# Mutations at the interface of a minibinder and a tail protein

An arginine in a loop of the target, a tail protein, brought a long, positively charged side chain to a site otherwise formed by strands, neighbouring loops and both ends of the chain. A 64-residue minibinder was modelled against this surface. All structures and binding effects below were computed, and none was measured.

Target sequence: MEGEGIMAIEQIPLRAVPAQTVQVTLAGQPVTLYLRQLGGRQYLSASWAGQVLCDTVLMVNRSAILRVPYTGFIGDIAVNDTQGDEAPDYTGWGSRWQLLFNSEA

Starting binder sequence: DINKEFPKFSKKEQKKIIKIFGKKLYGRNFSEKEIDKGFKRVEKEGKKLTLSNVLFKVLQAGND

The predicted pose of the binder on its target:
């Protein structure tokens, strides 16, 4: 029963690269995340079960990203800047900026 | 399990718990206003009143 009682919030592992595709299981849901940097800003596309959860959404600190009400997807994603209140840059993924998932719906 | 026990605390106790866990989880202090917004967002969105849900909405309320 390890981990289930710590809180439903977990960090999605990202690499500090300009663009990446991440396949991760979130609350038992296999999600594909595509992150890329354009003009110094990070954008997220996410899909699950052949459905688009979001498409090229600008990633800003603390804002809600997913369009979950129409898909049945359980959970929520947010960015946390551990050092300030700035939008993520790719060099800071996994250090200054965290991508967090809350499985409690 | 603190997440299951969270709804049973008074509002004052809940806010204190949020301040403590928010600092540990996010590495920052949240203002009373941000915490209040987080609670309001949980209610507005119809989410269960759990520690995790409130912590996440407090994070997302940081735009002021």
């Amino acid at each position: 029963m390890e981990g289930e009682g710590i809180m439903a919030i977990e960090q999605i592992p990202l690499r500090a690269v300009p663009a990446q595709t991440v396949q991760v299981t979130l609350a038992g849901q296999p999600v594909t995340l595509y992150l890329r940097q354009l003009g110094g800003r990070q954008y997220l596309s996410a899909s699950w079960a052949g459905q688009v959860l979001c498409d090229t959404v600008l990633m800003v600190n603390r804002s809600a990203i997913l369009r979950v009400p129409y898909t049945g997807f359980i959970g929520d994603i947010a960015v946390n800047d551990t050092q300030g209140d700035e939008a993520p840059d790719y060099t800071g993924w996994g250090s200054r900026w965290q991508l967090l998932f809350n499985s409690e719906a | 399990d603190i997440n299951k026990e969270f709804p049973k605390f008074s509002k004052k106790e809940q806010k204190k718990i949020i301040k403590i866990f928010g600092k540990k989880l996010y590495g920052r202090n949240f203002s009373e206003k941000e915490i209040d917004k987080g609670f309001k967002r949980v209610e507005k969105e119809g989410k269960k009143l759990t520690l995790s849900n409130v912590l996440f909405k407090v994070l997302q309320a940081g735009n002021d």

In the starting model, that arginine, R62, formed a salt bridge with binder E34 and lay near binder R28. The binder's fourth helix crossed the target's strands, with F56 resting against target residues including I9, A78 and L100.

## Round 1: R28A/K57R

With R28A/K57R, predicted affinity fell sharply from the starting level. Binder R28, in a loop, had hydrogen-bonded to the backbone of target G84, and K57 in helix 4 had paired with target D76. The variant could not be placed reliably, and neither mutation could be singled out.

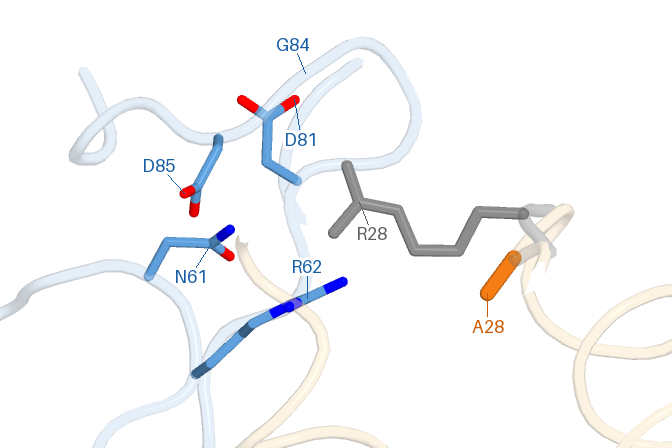
R28A, laid onto the earlier pose near target R62, G84 and D85, with the old side chain gray, the new one orange and target residues blue. Each close-up shows one of several predicted models, with close polar atoms joined by dashes; a bond that most other predictions lack is treated as absent in the text.

## Round 2: R28I

Relative to the starting design, R28I was predicted to bind about equally well, and it was not kept. Isoleucine gave up the bond to target G84 and only grazed R62 and N80. Removing a positive charge beside R62 may have offset that loss.

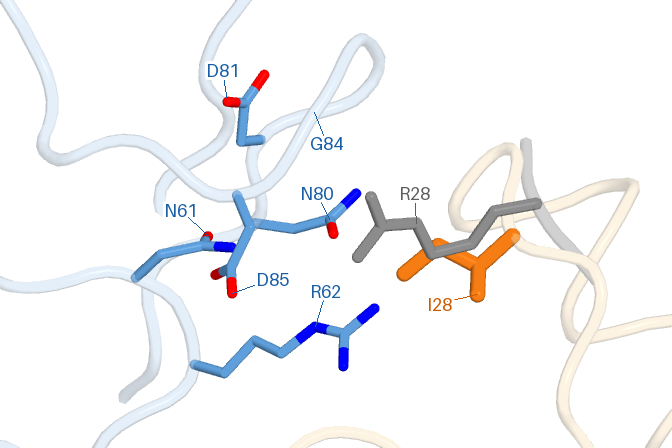
R28I with target R62, N80 and G84.

## Round 3: F56M/L59V

In comparison to the starting design, F56M/L59V showed a large loss of computed affinity. Both positions lay in helix 4, where F56 had covered the target's strands and L59 had met target R62 and N80. No dependable pose emerged, but losing the ring and shortening the leucine plausibly left the interface underfilled.

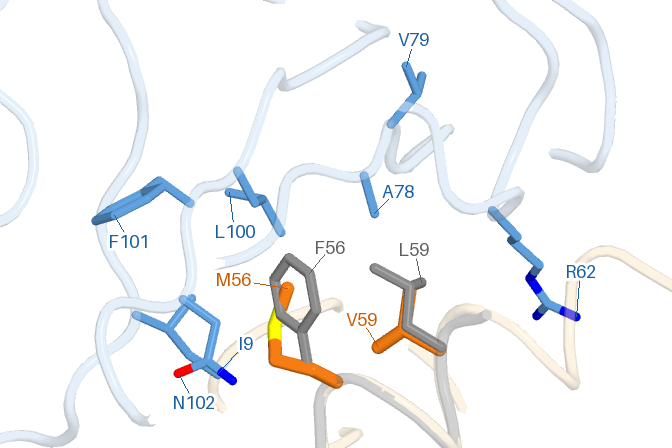
F56M/L59V, laid onto the earlier pose near target I9, R62, A78 and L100.

## Round 4: Y26L/G27N

When the binder carried Y26L/G27N, its predicted affinity rose, and both mutations were kept. Leucine at the end of helix 2 preserved the backbone hydrogen bond to target N80 but relinquished L100. In the adjoining loop, asparagine bonded to the backbone of target T82, which glycine had scarcely reached. Binder L25 also gained a bond to target Q98, and R28 to N80 and D81. This polar network may have outweighed the lost salt bridge between binder K57 and target D76.

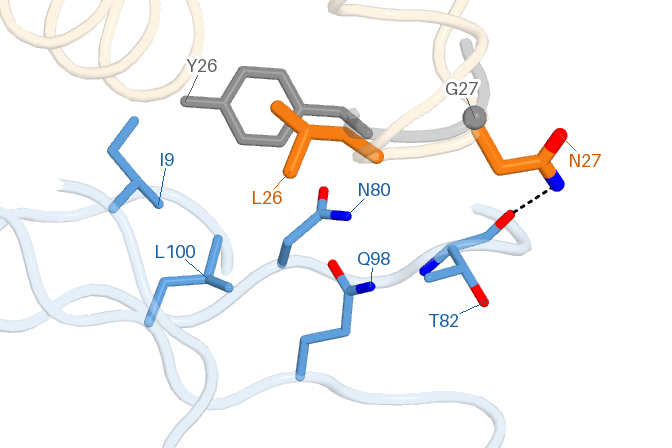
Y26L/G27N with target N80, T82, Q98 and L100.

## Round 5: D1L/S52V

Relative to the best design so far, D1L/S52V was expected to bind worse. Binder S52 in helix 4 had hydrogen-bonded to the backbone of target M7, whereas valine, lacking a hydroxyl, merely rested against A8 and I9. The N-terminal leucine found no lasting partner. The missing bond was a plausible cause, though not an isolated one.

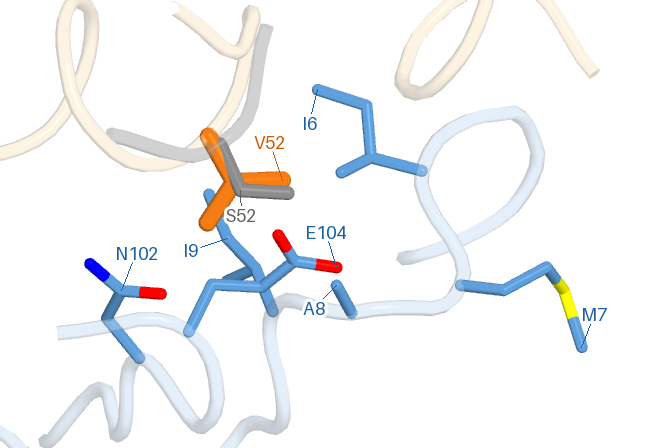
S52V with target M7, A8 and I9.

## Round 6: L59Y/A61I

Compared with the best design so far, L59Y/A61I showed a steep drop in predicted affinity. Binder L59 had fitted against target R62 and N80, while A61 had made no stable contact. Tyrosine may have been too bulky, although the variant's placement was too uncertain to confirm this.

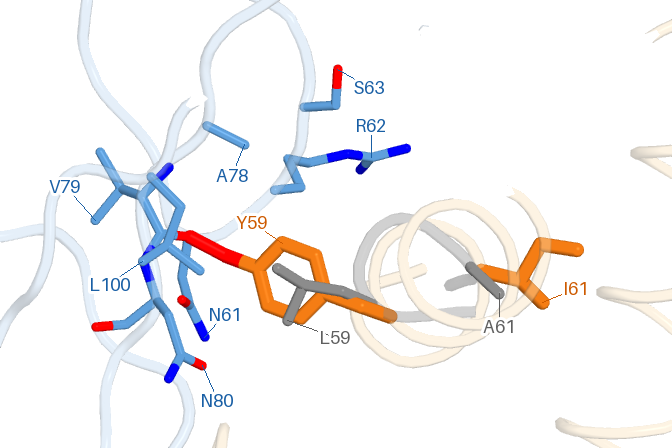
L59Y/A61I with target R62, A78 and N80.

## Round 7: D1S/I2L

With D1S/I2L, modelled affinity increased, and the pair was carried forward. Both N-terminal residues remained peripheral, their light contacts shifting from target I6 and M7 to G5 and I6. Binder S52 moved its hydrogen bond from the backbone of target M7 to that of A8. These small rearrangements did not clearly explain the gain.

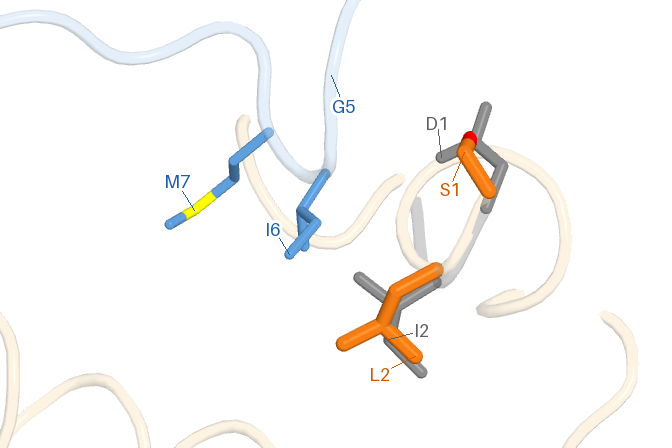
D1S/I2L with target G5, I6 and M7.

## Round 8: R28Y

Against the best design so far, R28Y was predicted to bind far worse. Binder R28 had by now been bonding to target N80, D81 and G84 and forming a salt bridge with D85. Tyrosine engaged only target R62, which lost its salt bridge to binder E34. The arginine's network had grown since round 2, perhaps making it harder to replace.

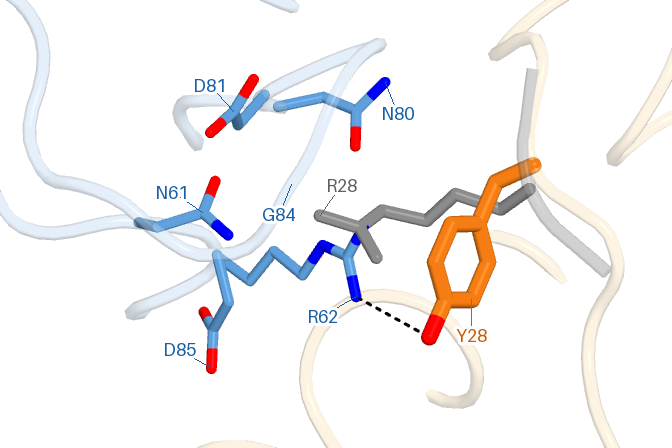
R28Y with target R62, N80, D81, G84 and D85.

## Round 9: L25K/L59A

In comparison to the best design so far, L25K/L59A showed a large predicted loss of affinity. Binder L25 in helix 2 had leaned on target M7, and L59 on R62 and N80. The variant had no trustworthy pose, but replacing both leucines may have loosened separate parts of the interface at once.

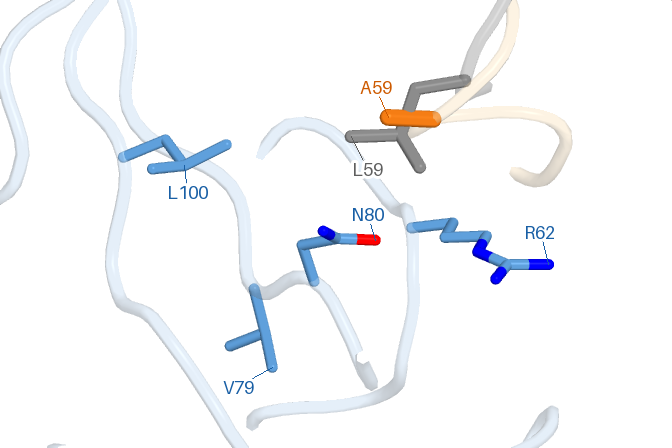
L59A with target R62, V79, N80 and L100.

## Round 10: S1D/L59M

When the binder carried S1D/L59M, computed affinity declined. Methionine lay against target N80 and L100 but lacked leucine's packing and backbone hydrogen bond with R62. The restored aspartate lost serine's faint contact with target G5. Leucine's branched shape may have suited R62 better, though either mutation could have contributed.

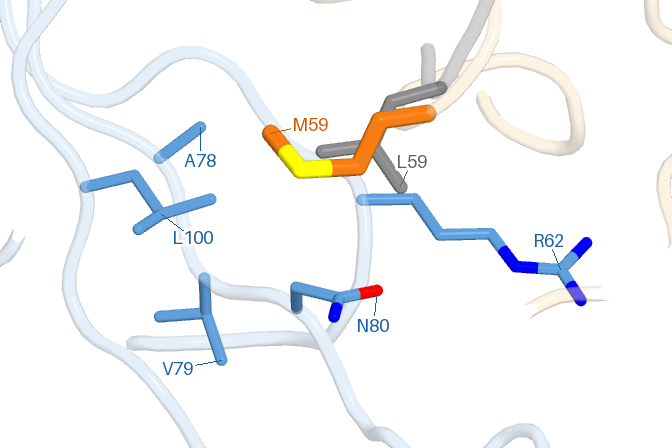
L59M with target R62, N80 and L100.

## Round 11: F21K/L26G

Relative to the best design so far, F21K/L26G was expected to bind much more weakly. In helix 2, F21 had covered target M7 and L26 had met target N80. No reliable complex was obtained. Lysine is a poor partner for methionine, and glycine offers no side chain and tends to destabilize helices, so both were plausible causes.

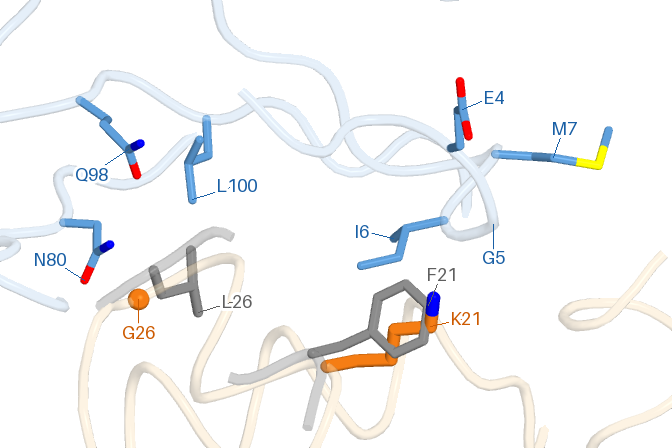
F21K/L26G with target I6, M7, N80 and Q98.

## Round 12: L25K

Compared with the best design so far, L25K alone showed a loss of modelled affinity. The backbone hydrogen bond to target Q98 survived, but the side chain left M7 for I6, suggesting that leucine's nonpolar contact with M7 was useful. The milder penalty than in round 9 implied that L59A had added to that loss.

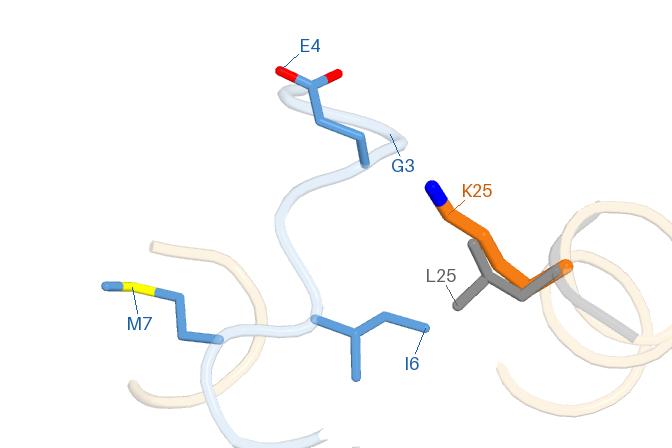
L25K with target E4, I6 and M7.

## Round 13: L2F/F56I

With L2F/F56I, predicted affinity fell steeply. Isoleucine at binder position 56 still reached target I9 and N102, but no longer D76, I77, A78 or L100. Position 2 only brushed the target before and after, so the loss of the broad aromatic surface at 56 seemed the likelier cause.

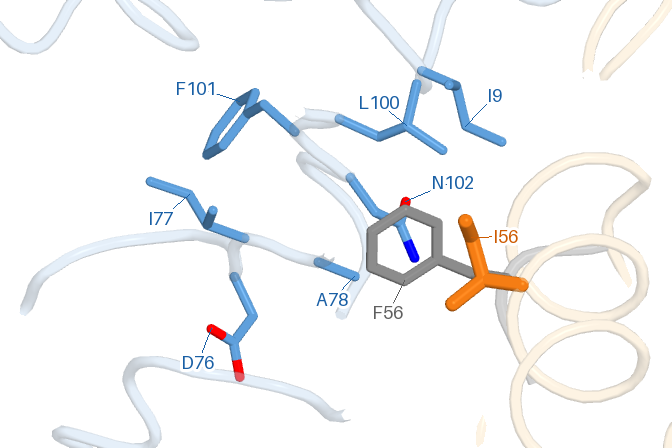
F56I with target I9, D76, I77, A78, L100 and N102.

## Round 14: L2Y/L55V

Against the best design so far, L2Y/L55V was predicted to bind less well. Valine in helix 4 retained leucine's target partners, M7 and I9, and tyrosine stayed marginal. Hydrogen bonds from binder N3 to target E104 and from L59 to R62 disappeared. Contacts at the mutated positions did not themselves explain the decline.

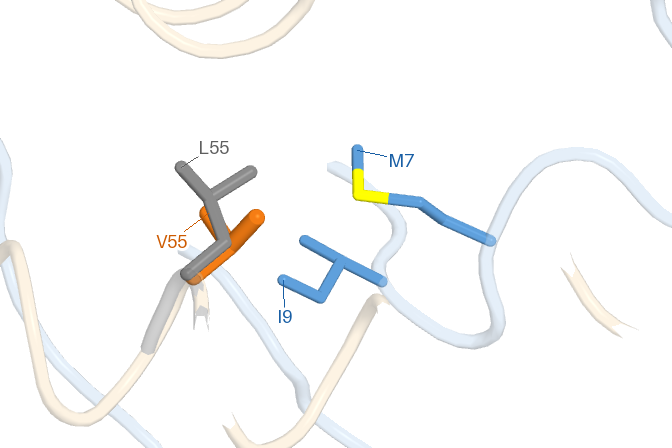
L55V with target M7 and I9.

## Round 15: Q60L

In comparison to the best design so far, Q60L showed a large gain in predicted affinity and was kept. Glutamine in helix 4 had lain against target A64 alone, whereas leucine spanned R62, S63 and A64. The backbone of binder V58 also gained a hydrogen bond to R62. A nonpolar side chain probably seated the helix more snugly against this loop, without the cost of burying an unpaired amide.

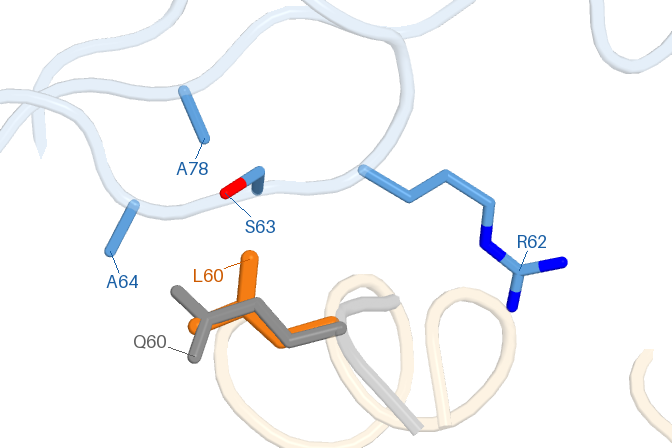
Q60L with target R62, S63, A64 and A78.

## Round 16: L26I

When the binder carried L26I, computed affinity dropped sharply. The backbone bond to target N80 persisted, but the side chain shifted from N80 to L100. Binder L25 lost its bond to target Q98, and N3 and F21 parted from target M7. Isoleucine branches closer to the backbone than leucine, which may have disturbed the seating of helix 2.

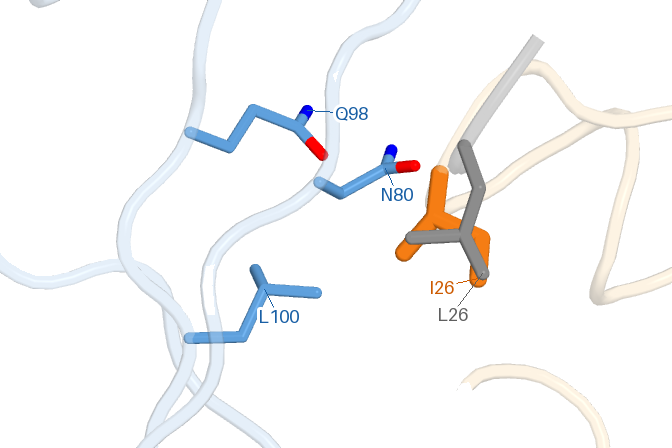
L26I with target N80, Q98 and L100.

## Round 17: V58E

Relative to the best design so far, V58E was predicted to bind far worse. Valine's backbone had bonded to target R62, whereas glutamate made no persistent target contact. Binder E34 lost its salt bridge with R62, and R28 its bonds to target D81 and G84. A charge at this helix 4 position may have upset the binder's own packing.

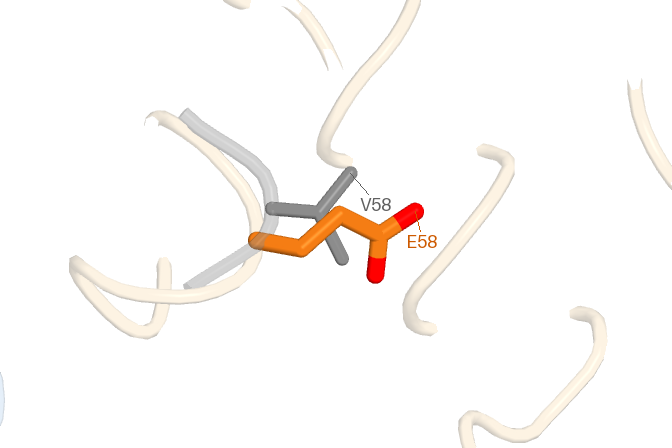
V58E, with no target residue close enough to be drawn.

## The final design and the target's preferences

The best design overall came from round 15. It carried D1S/I2L/Y26L/G27N/Q60L, had a confidently modelled interface and was predicted to bind far better than the start.

Final binder sequence: SLNKEFPKFSKKEQKKIIKIFGKKLLNRNFSEKEIDKGFKRVEKEGKKLTLSNVLFKVLLAGND

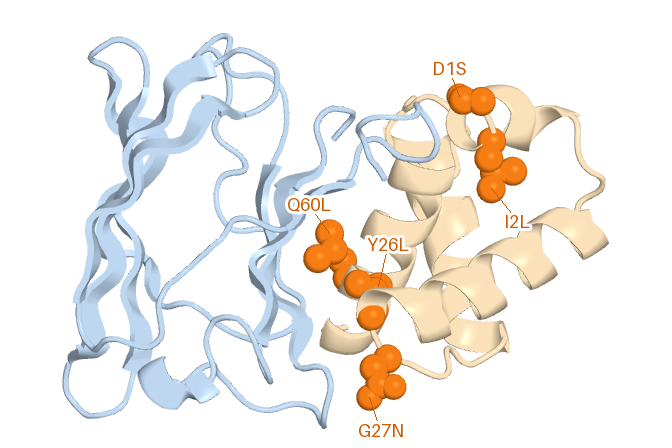
The final complex, with the target pale blue, the binder pale orange and side chains that differ from the start as orange spheres.

The predictions favored a largely nonpolar face on binder helix 4: an aromatic ring at 56 over the target's strands, leucine at 59 against target R62 and N80, and, most clearly, leucine at 60 along the R62 loop. They also favored leucines at binder positions 25 and 26, facing target M7 and N80. Polar side chains fitted where the target's backbone was within reach, with binder N27 at T82, R28 at D81 and G84, and S52 at A8. The evidence for positions 27, 52, 56 and 59 came only from paired mutations.

The models disfavored lysine at 25, isoleucine at 26, tyrosine at 28 and glutamate at 58, along with every variant that replaced F56 or L59.